# Binding a loop and its neighbouring helix on an archaeal dTTP/UTP pyrophosphatase

An isoleucine on a surface loop of this archaeal dTTP/UTP pyrophosphatase meets all three helices of a 63-residue minibinder. The structures and binding effects described here are computed estimates that only experiment could confirm.

Target sequence: MGFRIVLASDSPRRKELLARIVPIFVTVPAKADEVMDSESDPKDIAMTNALRKARSVFRDHPGAIIIGADTIVVLDNTILGKPGDTEEAVSMLEALSGRTHRVITGVAVVNTENGTELTEFETTHVTFRELSGDAIRHYAEGGTCLDKAGAYGIQDVGDDFVAMVDGDYENVVGLPLNLVDILLKKMISDSRT

Starting binder: MESKKEFFLIQLEEFAKEVEKYKKQGMTLDEALDEIEKEFERLGGETEELYEHLYELKRIFNQ

In silico complex, binder last:
Amino acid sequence: MGFRIVLASDSPRRKELLARIVPIFVTVPAKADEVMDSESDPKDIAMTNALRKARSVFRDHPGAIIIGADTIVVLDNTILGKPGDTEEAVSMLEALSGRTHRVITGVAVVNTENGTELTEFETTHVTFRELSGDAIRHYAEGGTCLDKAGAYGIQDVGDDFVAMVDGDYENVVGLPLNLVDILLKKMISDSRT
Amino acid sequence: MESKKEFFLIQLEEFAKEVEKYKKQGMTLDEALDEIEKEFERLGGETEELYEHLYELKRIFNQ
Repeated sequence: MGFRIVLASDSPRRKELLARIVPIFVTVPAKADEVMDSESDPKDIAMTNALRKARSVFRDHPGAIIIGADTIVVLDNTILGKPGDTEEAVSMLEALSGRTHRVITGVAVVNTENGTELTEFETTHVTFRELSGDAIRHYAEGGTCLDKAGAYGIQDVGDDFVAMVDGDYENVVGLPLNLVDILLKKMISDSRT
Repeated sequence: MESKKEFFLIQLEEFAKEVEKYKKQGMTLDEALDEIEKEFERLGGETEELYEHLYELKRIFNQ
């Protein structure tokens, strides 16, 4: 009986991030629809979606620990999803310009051997510089923003857009590694006792 | 970085338990390591990712 770690994610960034702390794991696509219930607390949305992703591949991976994750961007009281087109991306980036928003990632860790589930969340505050309309449009038209919450990837825009990151930087990239480390170690420790 | 070393050792220990299980079933060390590689590849893993663990397993079980 082998101990296995499975990342239930389509995100190449999450694969790259997890590889920094876990030498051996497999990555599989998540089979869960993302839910954006505007009446729920953002952190609960992120944790619920992360858990749904991990659960979606539960039966395919006996004797495994499965990691699910979900990242949302929140400006004031508004959740910024993925833009539907370039013009929506421009509007989102204009709204973020010169302001501080939250990046919230829910993480779920599920043990398929005994059915134990852990969920937690991580919040990072990101402050954008005041952005020119030309800078916003140039980035939005580059075609890399449409699959990202809030219309941006922090590794795409860097210091040109971002003035400050208060909290876990890897959380903004897509996976809060310190939190993942804690949850994995807790799950492994519990399974050995 | 610290975490990667910790998970390396955790995973090495689990692979060692699998090798012991296969050897009790009558496999040689080489056959047991081959089974670990085949199972990882079957699950979609790249066998090159196992090489450091396989090297350490050979050292442990050949002493």

That isoleucine is the target's I24. The binder's first helix runs across its loop and along the target helix bearing D181, L184, K185, I188 and R192, while the second reaches the target's strand residues R4 and V26. Each mutant is built on, and compared with, the best design so far, called the baseline.

## The first helix and the target surface around D181

The binder is changed by K4R in helix 1 and F40Q in helix 2, and a large impairment of predicted binding follows. Arginine keeps lysine's contacts, including a hydrogen bond to the target's A19 backbone. Glutamine gives up phenylalanine's packing against target I24 and V26, making lost hydrophobic cover the likelier cause.

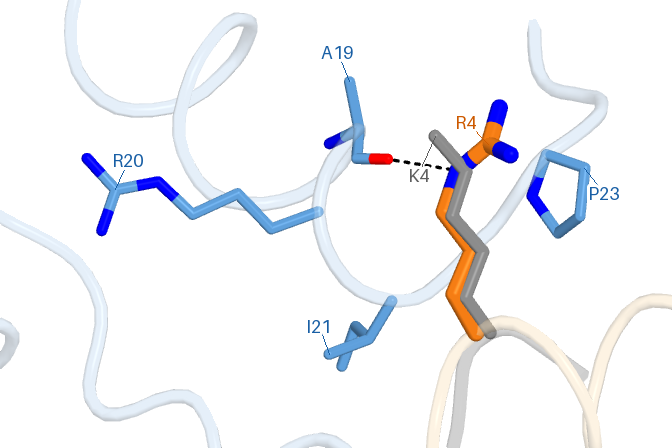
K4R beside target A19, R20, I21 and P23, with the old side chain gray, the new one orange and target residues blue. In every panel, a dashed line is a polar contact in that particular model; the text goes by what most predictions agree on, which may be fewer bonds.

In the model, S3L and I10M render the binder less sticky toward the target. Leucine still touches target I21 but cannot make serine's hydrogen bond to D181. Methionine keeps contact with target I188, while the binder's F7 loses it. Either substitution could be responsible.

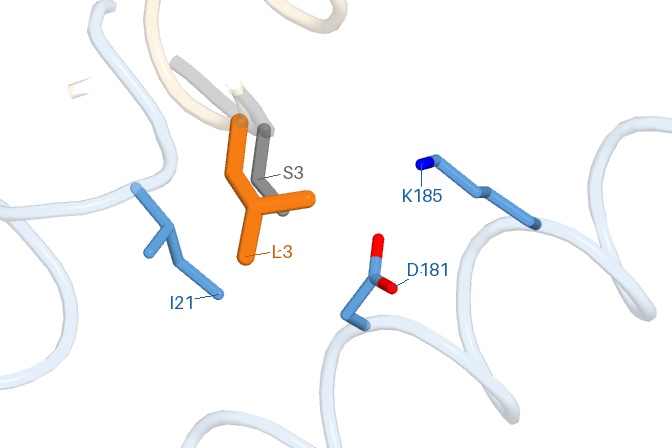
S3L with target I21, D181 and K185.

In silico, affinity declines for the mutant carrying K4S and F7Y. Serine loses lysine's hold on target A19, R20 and P23. Tyrosine forms a hydrogen bond to target D181, but it leaves I188, and the binder's S3 loses its own bond to that aspartate.

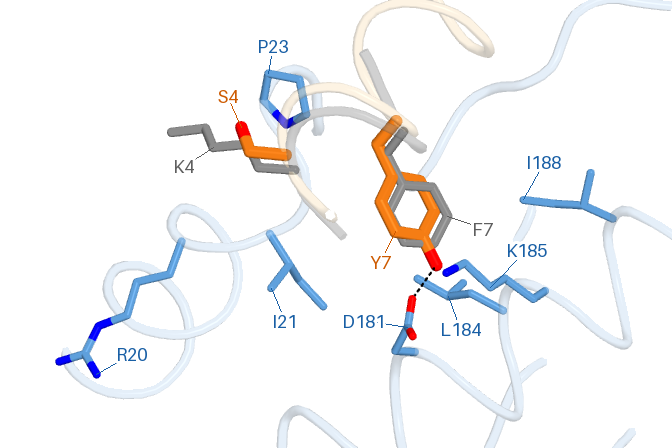
F7Y and K4S with target R20, I21, P23, D181 and K185.

With E6R and F7Q, predicted binding is severely impaired. The mutant cannot be placed reliably on the target, so its contacts are unknown. Plausibly, arginine turns a salt bridge with target K185 into repulsion, while glutamine poorly replaces a ring lying among target V22, L184 and I188.

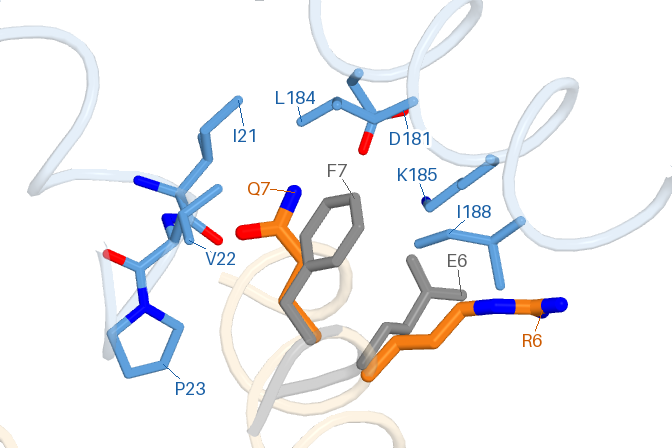
F7Q and E6R laid onto the earlier design's pose, near target V22, D181, L184, K185 and I188.

F7L and E14Q together weaken the binder's modelled grip. The smaller leucine retains target V22 but no longer reaches L184, K185 or I188. Glutamine stays against target F3 but lacks the charge for glutamate's salt bridge to R192.

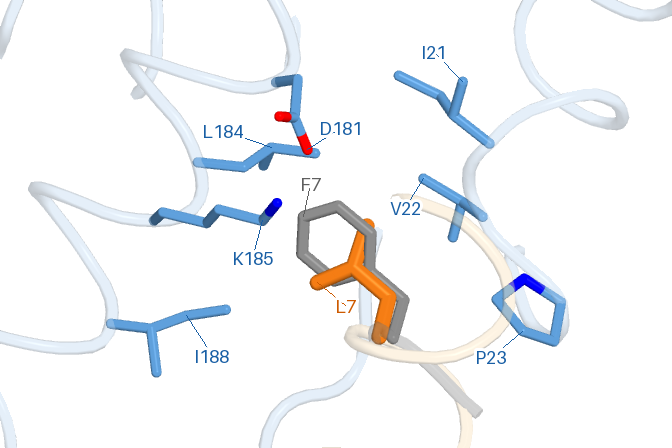
F7L with target V22, L184, K185 and I188.

Computed affinity improves over the baseline with E6D and F7Y, and both are carried forward. Aspartate keeps the salt bridge to target K185 without lying close to the like-charged D181. Tyrosine preserves phenylalanine's packing and adds hydrogen bonds to the side chain and backbone of target D181. Since F7Y also appears in the weaker K4S mutant, any benefit it brings seems to depend on its neighbours.

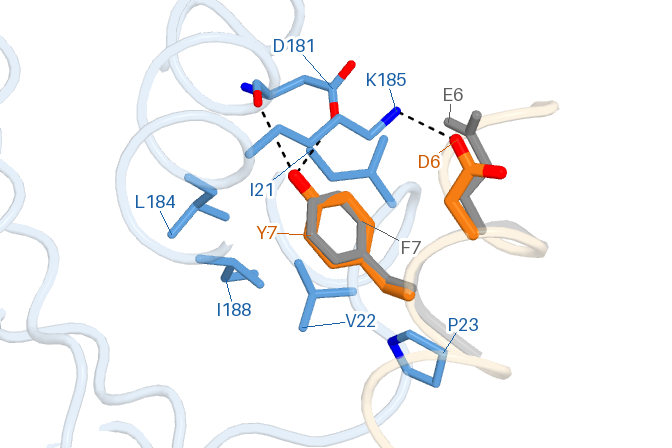
F7Y and E6D with target V22, D181, L184, K185 and I188.

## The I24 loop and the flanking charges

The binder next receives L43A in helix 2 and E49Q in helix 3. Predicted binding is enhanced, and both join the baseline. Leucine lies against target V26 in the preceding baseline, whereas alanine meets target R4. Where glutamate only grazes the loop, glutamine rests on target I24 and hydrogen-bonds to the F25 backbone. The binder's F40 also gains contact with target F25, and its E46 pairs with target K15, suggesting a closer fit that cannot be assigned to either substitution alone.

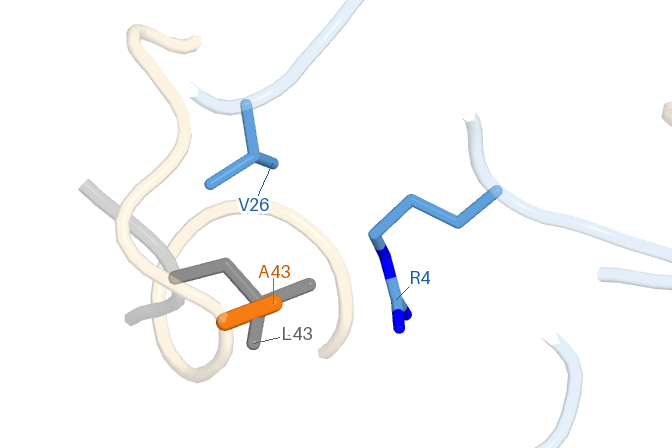
L43A with target R4 and V26.

E13D and L50E make the modelled binder less adhesive. The shorter aspartate loses the salt bridge to target R192. Glutamate at position 50 trades leucine's contact with target I24 for a salt bridge to target K15, which apparently does not repay the losses.

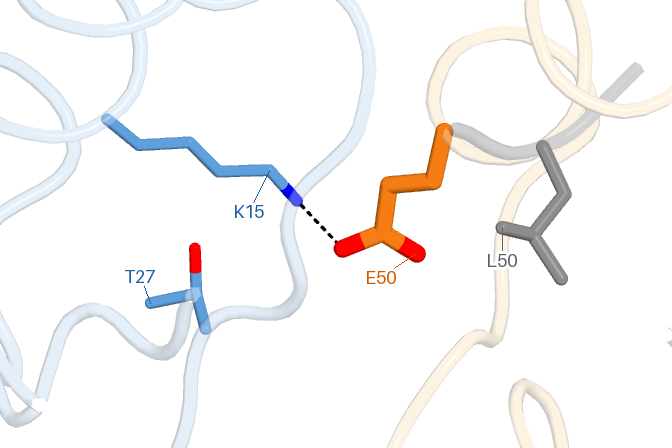
L50E near target K15 and T27, with the old binder laid onto the new pose.

In silico, the mutant with D6E and E39D is on par with the baseline, which is retained. Either acid at position 6 pairs with target K185, and either at position 39 scarcely reaches target R4. This hints that aspartate is not essential to the earlier gain with E6D and F7Y.

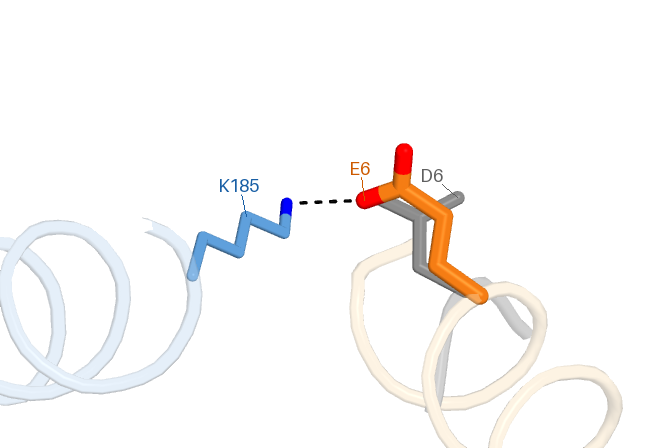
D6E with target K185.

Introducing E39A and Q49N brings a large loss of predicted binding. Alanine removes only a marginal contact with target R4. Asparagine, one methylene shorter than glutamine, loses the hydrogen bond to the target's F25 backbone and most contact with I24, so insufficient reach is the more plausible explanation.

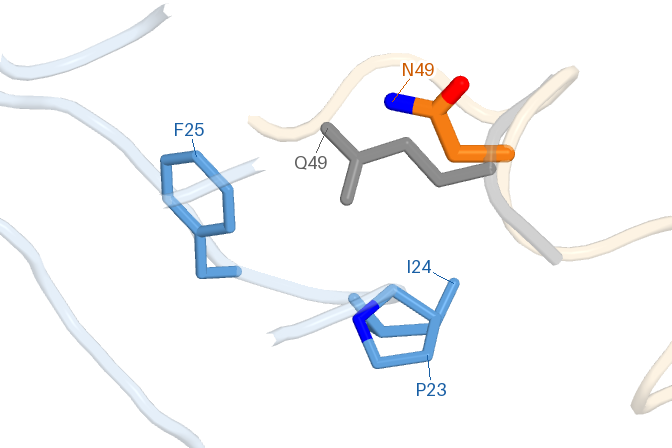
Q49N with target P23, I24 and F25.

In the model, I10T and F15K leave the binder far less sticky. Threonine loses isoleucine's contact with target I188, and lysine only brushes target I24, where phenylalanine sits in the baseline. Both put polar groups in place of hydrophobic contacts on helix 1, and their costs cannot be separated.

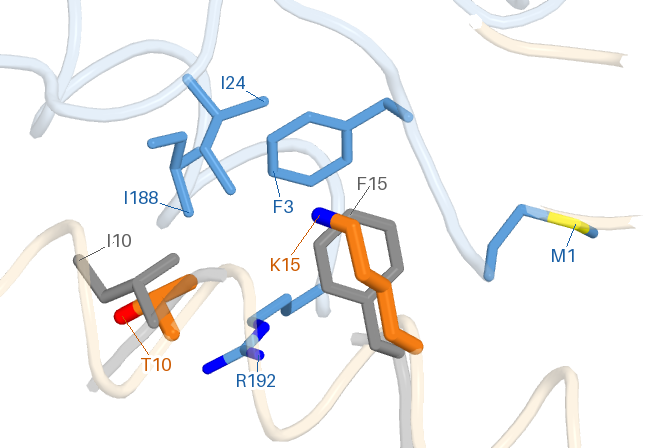
I10T and F15K with target F3, I24, I188 and R192.

Computed affinity is about level for F15I with E18R, and the baseline stands. Isoleucine makes little contact with target I24. Arginine abandons glutamate's contacts with target M1 and the G2 backbone and approaches the target's positively charged R4. The contacts do not explain why this is tolerated.

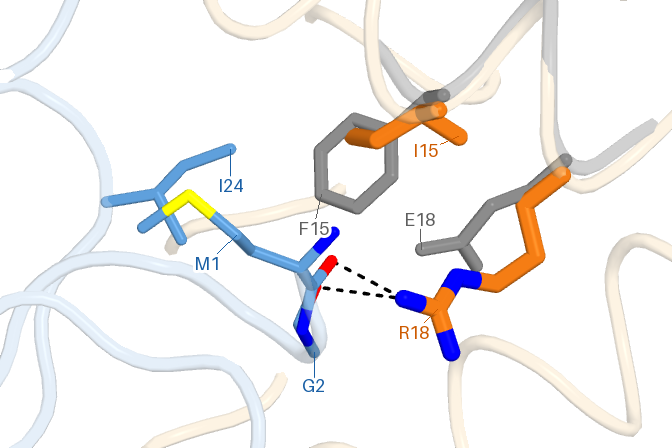
E18R and F15I with target M1, G2 and I24.

## The strand edge and the third helix

The binder is altered by G44I, in the loop after helix 2, and H53W in helix 3, with a sharp fall in predicted binding. Isoleucine merely skims target T27 and V28, while tryptophan keeps histidine's contact with target I24 but loses P23. The binder's F40 comes away from target F25 and V26, and its A43 from target R4. Added bulk, or the loss of glycine's flexibility, may shift helix 2.

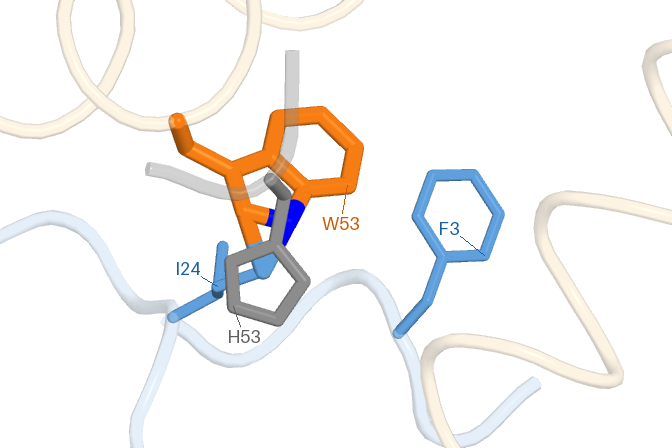
H53W near target F3 and I24, with the old binder laid onto the new pose.

F15M and A43E leave the binder's expected grip about the same, and neither is kept. Methionine contacts target F3 in place of I24, and glutamate replaces alanine's packing on target R4 with a salt bridge. Such a pair may gain little because both charges must shed water to form it.

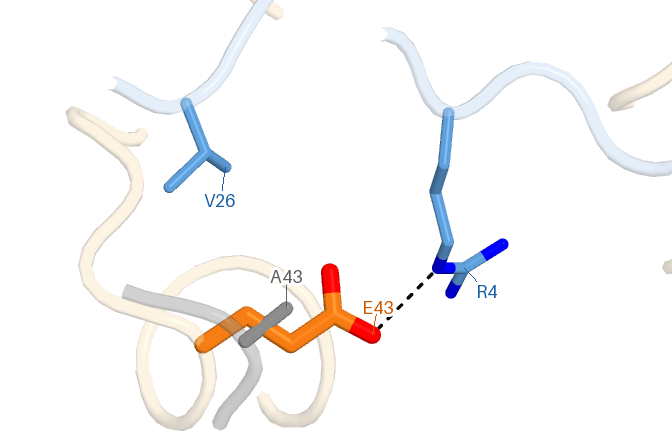
A43E with target R4 and V26.

When A43E is paired with Q49I, computed affinity falls below the baseline. The salt bridge to target R4 forms again. Isoleucine still covers target I24, but its side chain cannot hydrogen-bond to the F25 backbone. As A43E is tolerated alongside F15M, and Q49N loses the same bond, suspicion falls on position 49.

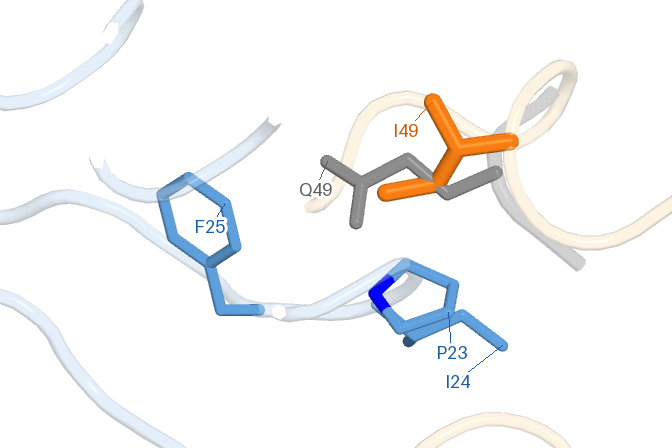
Q49I with target P23, I24 and F25.

The substitutions F8M and A43F greatly impair predicted binding. Methionine largely loses the ring's contact with target P23. The new phenylalanine reaches target H61 as well as R4, but the binder's Q49 slips off target I24. New salt bridges from the binder's E18 and E39 to target R4 evidently do not compensate.

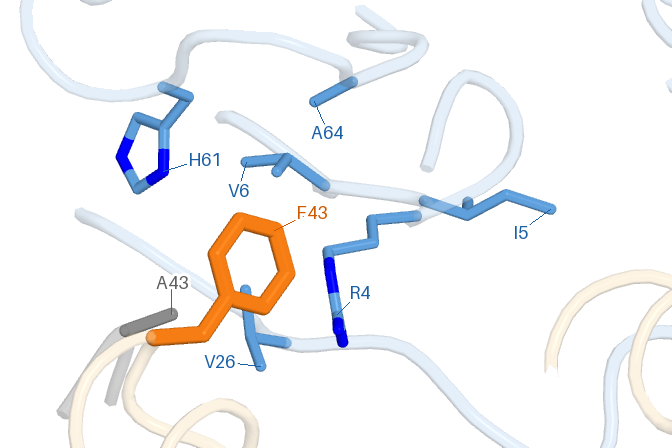
A43F with target R4, V26 and H61.

In the model, E46W and L50F render the binder much less sticky. Tryptophan removes the binder loop's salt bridge to target K15 and makes only glancing contacts in return. Phenylalanine, like leucine, lies against target I24, but the binder's F40 loses target F25 and its A43 loses target R4, perhaps because the larger rings disturb the fit.

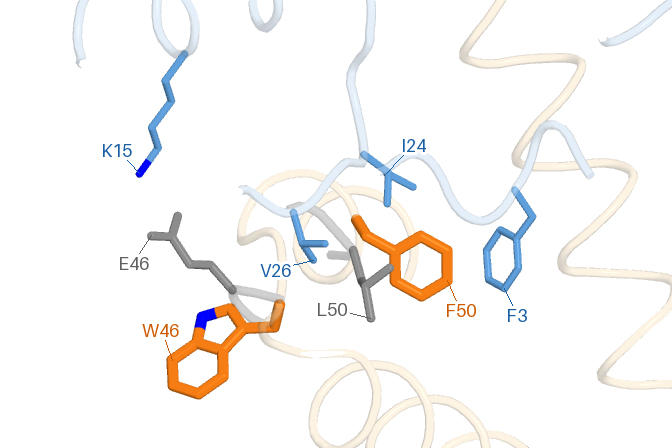
L50F and E46W with target F3, K15, I24 and V26.

## The interface as a whole

The best design carries E6D, F7Y, L43A and E49Q. It is predicted to bind far better than the starting binder, through a confidently modelled interface.

Final binder: MESKKDYFLIQLEEFAKEVEKYKKQGMTLDEALDEIEKEFERAGGETEQLYEHLYELKRIFNQ

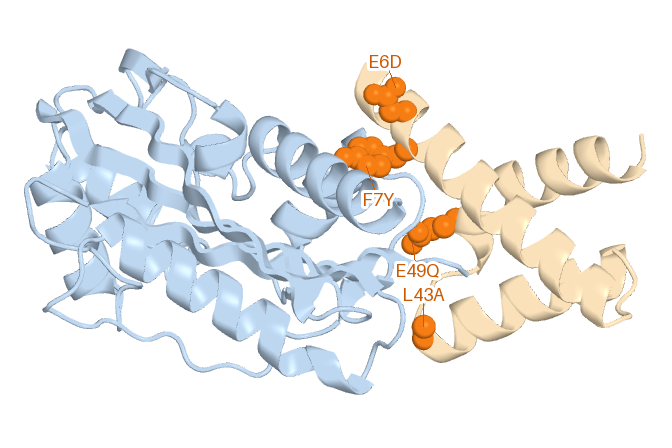
The final complex, with the target pale blue, the binder pale orange and the side chains that differ from the start as orange spheres.

Because the substitutions come in pairs, preferences at single positions remain inferences. Along the target's D181 helix, the predictions favor an aromatic ring at binder position 7, with tyrosine able to add hydrogen bonds, and a hydrophobic isoleucine at 10. They also favor acids at 6, 13 and 14 that reach target K185 and R192. Nearby, serine at 3, a long basic residue at 4 and phenylalanine at 8 appear worth keeping.

Around target I24, the predictions favor cover from the binder's F40, L50 and H53, a glutamine at 49 long enough to bond to the target's F25 backbone, and an acid at 46 facing target K15. Binder position 15 accepts several hydrophobic side chains, and 43 accepts alanine or glutamate. The predictions argue against polar replacements at 10, 15 and 40, loss of the ring at 7, and bulkier hydrophobic residues around the junction of helices 2 and 3.